Biochemist: This site on a bacterial nucleotidyltransferase mixes leucines and tyrosines with charged side chains. How does a binder cover the greasy parts without stranding a charge away from water?

The target's sequence is: MSNDIRWQQRFFNYQKALKQLKAGVDLSAQRELSLLEKQGIIQAFEYTHELAWKTMKDFLDYKGSTEQIYGSKDATRQAFLMGLIAHGEDWMRMILSRNLTSHTYDEKTVEEIVNEVLGNYSFRFEELEQKLSTLLKEESL

The starting 64-residue minibinder is: MKKLSKEEYKEILKEFNKKYRKKFWKKFKKMDEQFGGGDFEAMEKHMIEFFEARIKYVEEKRKR

The two are predicted to dock like this:
């Protein structure tokens, strides 16, 4: 039987997206990335972040949050206040970086985003994955 | 094939984004919403197609 709880359904997709992003992070630890590979990491960051904040929104909705969530900034703020995520400033910077991905025709912008993904955002995504995995196990008990 | 300068590459990608980026993300978000997180295999294929379309767009501009 497939899972019918919305935040858990999206969480499984989030895990798959994060696995692909981590493969890019692992590659970067082995050698210098080509421009094409940097673009691939940025794309992986884009959809991992999209799934992350929507999973947070689905979770908050599932737990009966009374505040309306109108986008990634609202989801991030409420997730931080609820204790679903730590490092709120890093998550807010992630939203700015996500907006900058429309300017990846600019080499300086590409380098800035990739450096933040490899050195910061990938760890934030892993922290969220672990937190939600723990909550998933608690729900099934 | 002509090797692109940094400035030429930048302008080609800017043009690509102007033409296709909004359509791509609109479809991704629709797929994600339709399935409560979507069918990841279908969403991944869509992401790969967009990535490949970018490569093809740059290559076609290099031939001109």
């Amino acid at each position: 039987m497939s899972n019918d709880i919305r935040w858990q359904q999206r969480f499984f997709n989030y895990q798959k997206a994060l696995k692909q992003l981590k493969a890019g992070v692992d590659l970067s630890a082995q050698r210098e990335l080509s421009l094409l590979e940097k673009q691939g990491i940025i794309q992986a960051f884009e959809y991992t972040h999209e799934l992350a904040w929507k999973t947070m929104k689905d979770f908050l909705d599932y737990k009966g949050s009374t505040e309306q969530i109108y986008g990634s900034k609202d989801a991030t703020r409420q997730a931080f206040l609820m204790g679903l995520i730590a490092h709120g400033e890093d998550w807010m910077r992630m939203i700015l970086s996500r907006n900058l991905t429309s300017h990846t025709y600019d080499e300086k912008t590409v380098e800035e985003i990739v450096n933040e993904v490899l050195g910061n955002y990938s760890f934030r995504f892993e922290e969220l994955e672990q937190k939600l995995s723990t909550l998933l196990k608690e729900e099934s008990l | 094939m002509k090797k692109l300068s940094k400035e030429e590459y930048k302008e080609i990608l800017k043009e690509f984004n102007k033409k296709y980026r909004k359509k791509f993300w609109k479809k991704f978000k629709k797929m994600d919403e339709q399935f409560g997180g979507g069918d990841f295999e279908a969403m991944e294929k869509h992401m790969i197609e967009f990535f490949e379309a970018r490569i093809k767009y740059v290559e076609e501009k290099r031939k001109r």

Structural biologist: Each trial mutates the best design so far, the parent. Structures and outcomes alike are computed, not measured, and may be mistaken.

Biochemist: First come N17H and M47L. Binder Asn17, in helix 1, hydrogen-bonds to the backbone of target Ser102, and Met47, in helix 2, lies against target Gln43 and Tyr47. Does predicted binding get worse or better?

Structural biologist: Much worse, most likely, and no reliable pose emerges. Histidine may spoil the hydrogen bond, or branched leucine may fit less well than flexible methionine.

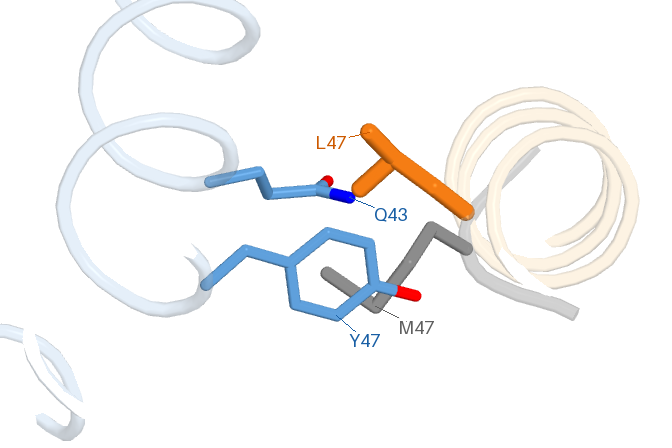
M47L beside target Gln43 and Tyr47, with the old side chain gray, the new one orange and target residues blue. Each close-up shows one of several predicted models, with close polar atoms joined by dashes; the discussion ignores those that don't recur across predictions.

Biochemist: Binder Lys6, in helix 1, forms a salt bridge with target Glu107, while loop residue Gly36 grazes target Gln9. How's binding affected by K6L with G36A?

Structural biologist: Negatively, in the prediction, with the binder's placement uncertain. Leucine cannot keep the salt bridge, and alanine may restrict the loop.

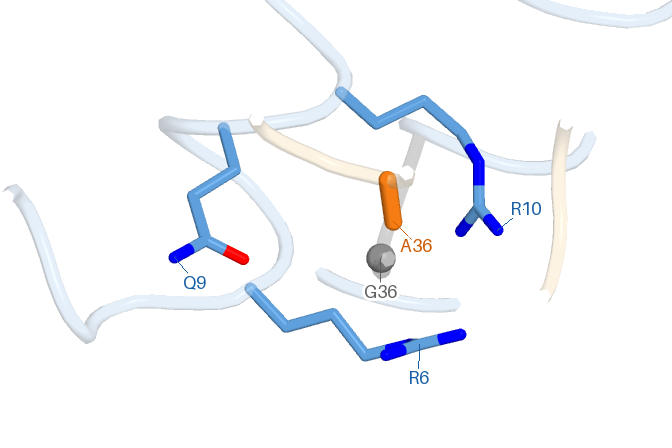
G36A with target Arg6, Gln9 and Arg10.

Biochemist: Binder Lys14 rests on target Tyr105, and binder Arg54 hydrogen-bonds to target Gln39. With K14F and R54H, is modelled binding stronger or weaker?

Structural biologist: Far weaker. There is no trustworthy pose to inspect, though histidine may lack arginine's reach.

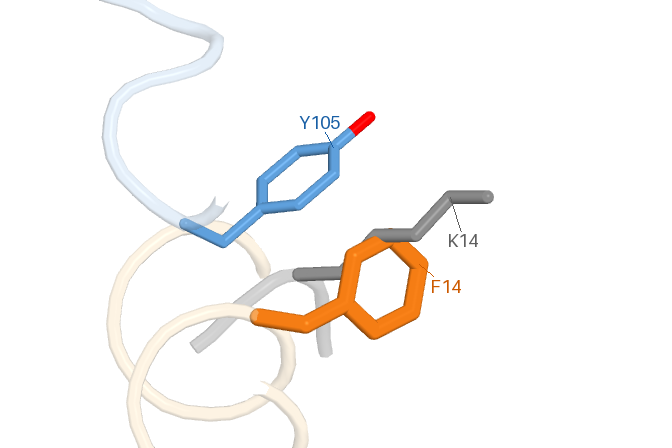
K14F with target Tyr105.

Biochemist: Binder Arg21 pairs with target Glu46, and the binder's loop residue Phe40 covers target Asn13, Lys16 and Ala17. Following R21M and F40N, how does the binder compare with the parent?

Structural biologist: It is predicted to bind worse, without a settled pose. Losing the salt bridge is a plausible cause, but the mutations aren't separated.

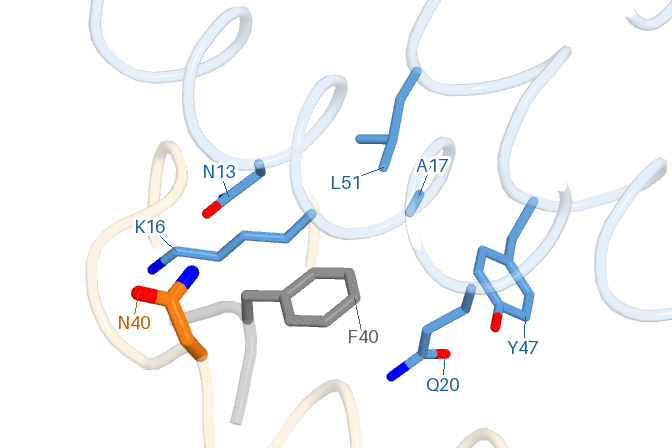
F40N, laid onto the parent's pose, with target Asn13, Lys16, Ala17, Gln20, Tyr47 and Leu51.

Biochemist: Binder Glu44, in helix 2, hydrogen-bonds to target Gln20. What does E44Q do to expected affinity?

Structural biologist: Reduces it. Gln44 only brushes target Gln20 and Tyr47, and binder Glu33 loses its salt bridge to target Arg10. The charged carboxylate is probably the better hydrogen-bond acceptor.

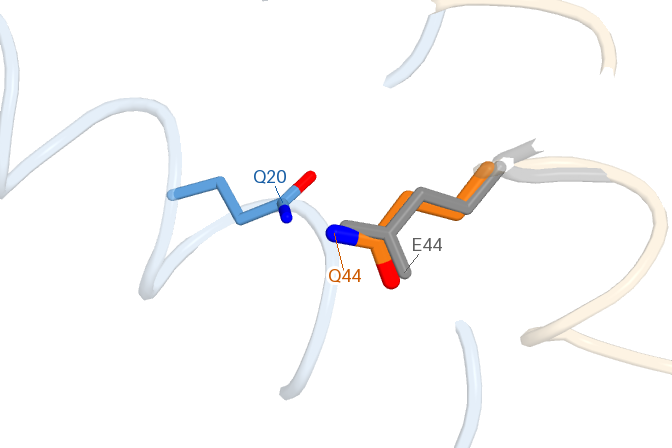
E44Q with target Gln20.

Biochemist: Binder Lys10, in helix 1, touches target Tyr105 and pairs with Asp106. Is predicted binding worse or better with K10P?

Structural biologist: Worse, most likely. Proline hardly reaches target Tyr105, and the salt bridges from binder positions 6 and 10 disappear. Lacking a backbone NH, proline may also distort the helix.

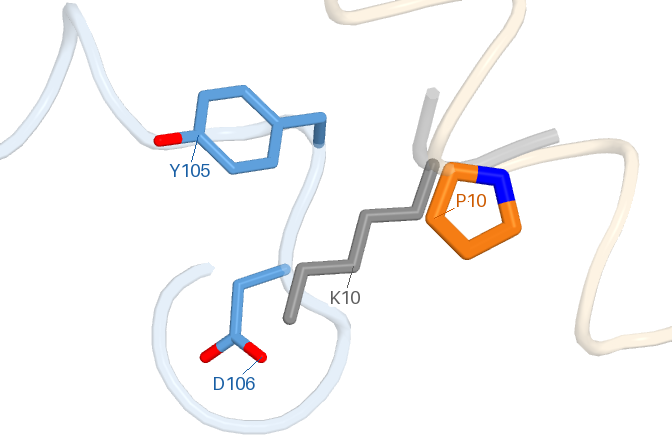
K10P with target Tyr105 and Asp106.

Biochemist: Binder Trp25 spans target Glu46, Tyr47 and Arg98, while binder Met43 skims target Leu51. How do W25Q and M43F affect binding?

Structural biologist: Very negatively, by prediction, leaving no dependable pose. Glutamine probably cannot replace the broad indole ring, and phenylalanine might crowd its neighbours.

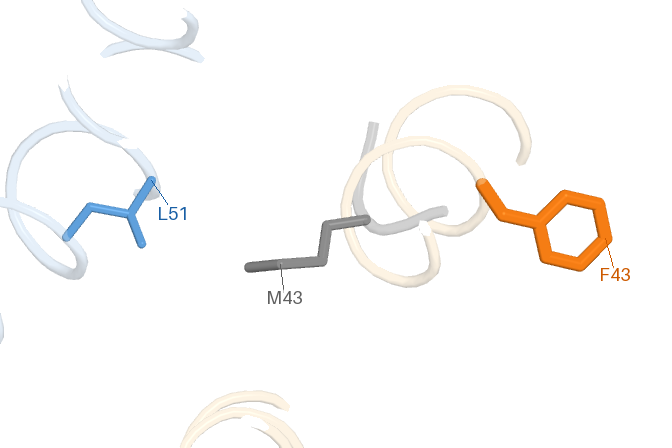
M43F, laid onto the parent's pose, with target Leu51.

Biochemist: F40D replaces the binder's ring over target Asn13, Lys16 and Ala17. Stronger or weaker?

Structural biologist: Stronger, as modelled, so this becomes the parent. Asp40 only grazes target Lys16, but binder Trp25 gains target Glu50 and binder Phe28 gains target Leu51, while some contacts around target Tyr105 go. The binder may be reseating, or an acid may suit the nearby lysine, though no salt bridge appears.

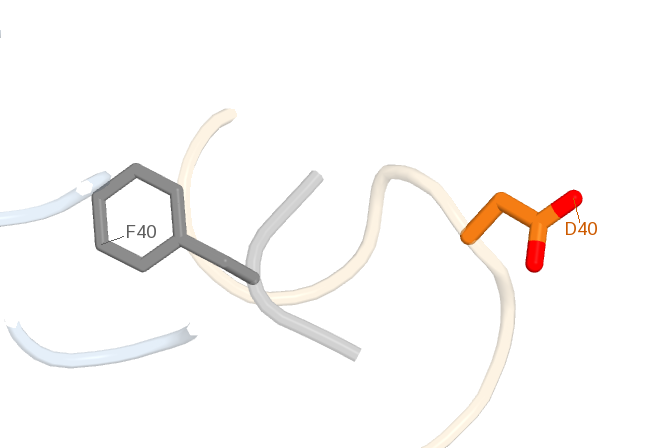
F40D, with the old binder laid onto the new pose and no target residue close enough to draw.

Biochemist: Binder Lys10 still touches target Tyr105, and binder His46 both hydrogen-bonds to and leans on target Tyr47. How does K10I with H46N compare with the parent?

Structural biologist: It is expected to bind far worse. Ile10 scarcely meets target Tyr105. Asn46 keeps the hydrogen bond, but neither it nor binder Phe50 now packs against target Tyr47. Uncovering either tyrosine could be costly.

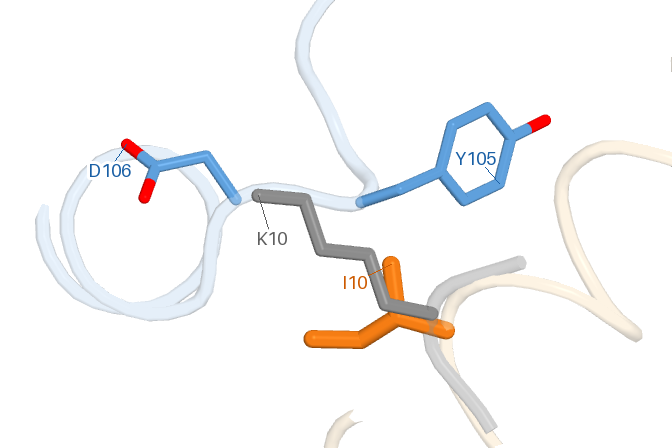
K10I with target Tyr105 and Asp106.

Biochemist: K10Y changes that same lysine, and F51L replaces a helix 2 ring lying on target Gly40. What does the pair do to predicted affinity?

Structural biologist: Raises it, and both are carried forward. Tyr10 spreads across target Tyr105, Asp106 and Glu107, whereas Leu51 makes only glancing contact. The tyrosine's broader surface may explain the gain, but it isn't tested alone.

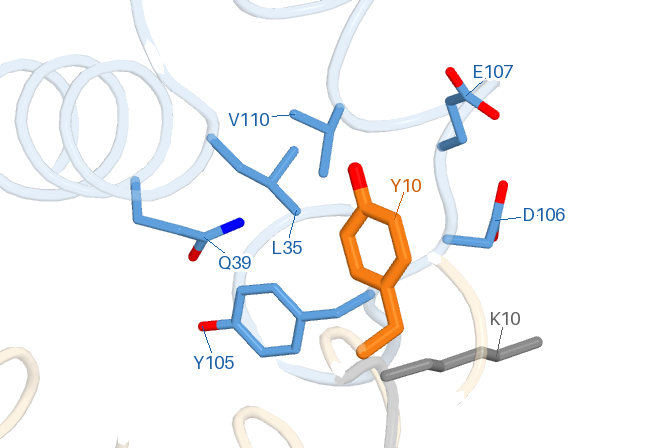
K10Y with target Leu35, Gln39, Tyr105, Asp106, Glu107 and Val110.

Biochemist: Binder Arg54 now lies along target Leu36 and Gln39 and hydrogen-bonds to Gln43. Does R54L make computed binding worse or better?

Structural biologist: Worse, most likely. Leucine keeps the packing but loses the hydrogen bond, suggesting that arginine's polar tip matters as well as its greasy stem.

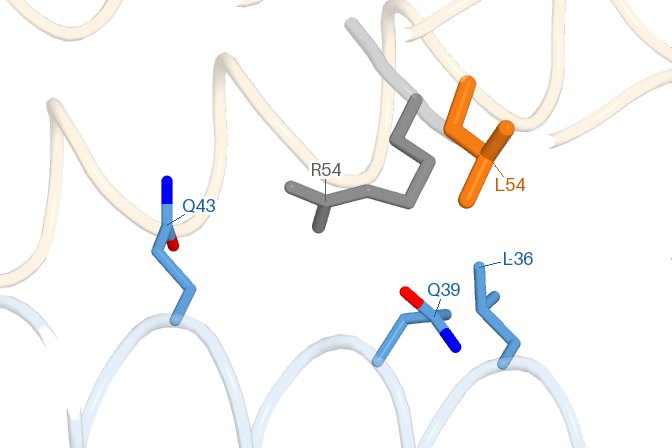
R54L with target Leu36, Gln39 and Gln43.

Biochemist: Binder Tyr10 covers target Tyr105 through Glu107, and binder Phe50 sits on target Gln43 and Tyr47. How's binding affected by Y10T with F50L?

Structural biologist: Very negatively, in the model. Leu50 keeps both partners, but Thr10 merely brushes target Leu35, so I suspect threonine is too small.

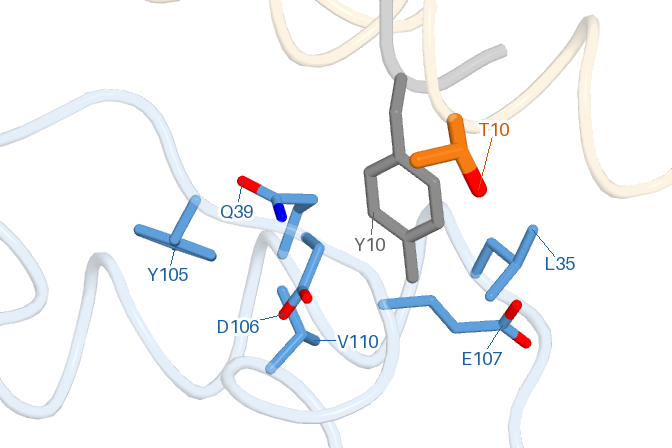
Y10T with target Leu35, Gln39, Tyr105, Asp106, Glu107 and Val110.

Biochemist: In the binder's helix 1, Leu13 touches target Gln39, and Gln34 has no consistent partner. With L13F and Q34H, is binding stronger or weaker?

Structural biologist: Stronger, by prediction, and both join the parent. Phe13 reaches target Leu35 and Leu36 as well as Gln39, plausibly burying more nonpolar surface. His34 finds no steady partner, but its neighbour Phe35 gains target Gln9, so it might help indirectly.

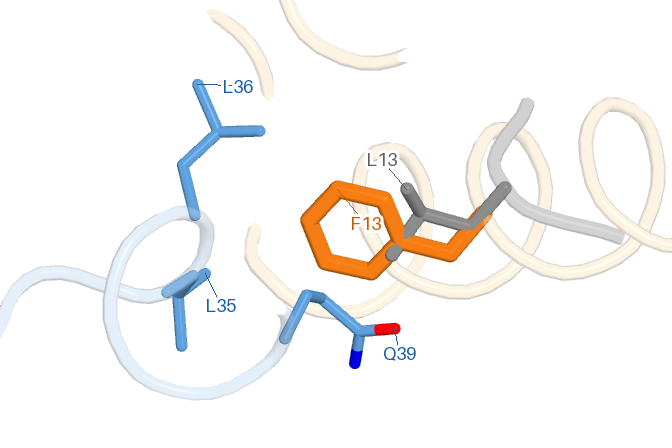
L13F with target Leu35, Leu36 and Gln39.

Biochemist: Binder Arg21 still pairs with target Glu46, close to target Arg98, and binder Leu51 now rests on target Gln43. Following R21L and L51I, how does the binder compare?

Structural biologist: It is predicted to bind far worse than the parent. Leu21 has no stable contact, and Ile51 only skims target Gln20 and Gln43. Both trials replacing Arg21 fare poorly, hinting that its salt bridge outweighs the nearby like charge, though each includes another mutation.

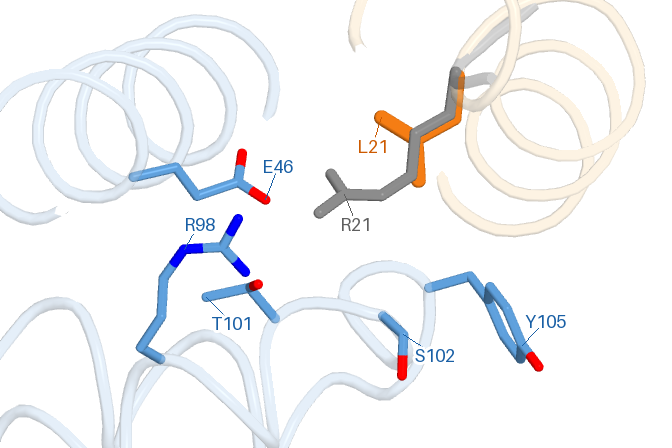
R21L with target Glu46, Arg98, Thr101, Ser102 and Tyr105.

Biochemist: Binder Phe13 covers target Leu35, Leu36 and Gln39, and binder Phe28 meets target Tyr47, Glu50 and Leu51. What do F13L and F28N do to expected affinity?

Structural biologist: Reduce it sharply, with no convincing pose. Earlier parents dock with Leu13, so the small polar residue at 28 is the likelier cause.

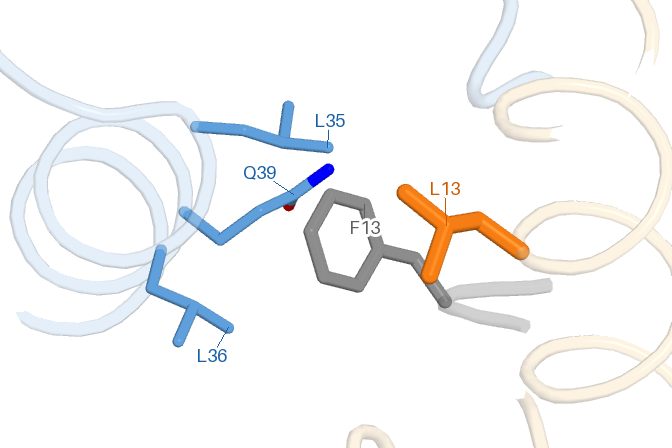
F13L with target Leu35, Leu36 and Gln39.

Biochemist: Binder Tyr9, in helix 1, leans on target Leu35. Is predicted binding worse or better with Y9K?

Structural biologist: Worse, most likely. Lys9 still meets that leucine, while distant binder Phe35 loses target Arg10. The contacts don't clearly explain it.

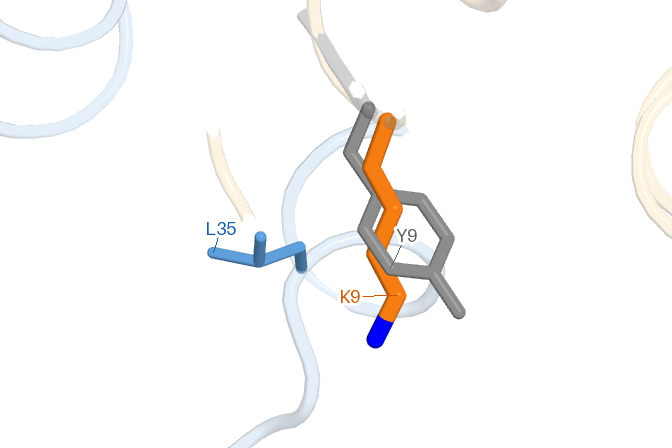
Y9K with target Leu35.

Biochemist: Which design comes out best?

Structural biologist: The one carrying K10Y, L13F, Q34H, F40D and F51L, predicted to bind far better than the start, with a confidently modelled interface.

Its sequence is: MKKLSKEEYYEIFKEFNKKYRKKFWKKFKKMDEHFGGGDDEAMEKHMIEFLEARIKYVEEKRKR

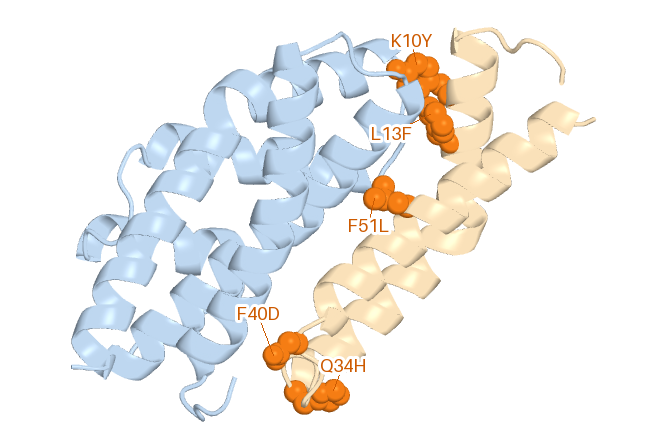
The whole final complex, with the target pale blue, the binder pale orange and side chains that differ from the start as orange spheres.

Biochemist: So what does this target want from a binder?

Structural biologist: The predictions favor aromatic rings along helix 1: Tyr9, Tyr10 and Phe13 around target Leu35, and Trp25 and Phe28 against target Tyr47. Helix 2 surrounds that same tyrosine with Met43, His46, Met47 and Phe50.

They also favor matched polar partners. Binder Lys6 and Arg21 pair with target Glu107 and Glu46, and binder Asp32 with target Arg10 and Lys54. Binder Glu44 and Arg54 hydrogen-bond to target Gln20 and Gln43.

Single mutations in the binder support aspartate over phenylalanine at 40, and argue against lysine at 9, proline at 10, glutamine at 44 and leucine at 54. Less certainly, because those mutations come in pairs, the predictions disfavor removing Arg21 or shrinking the rings at 10, 25 and 28.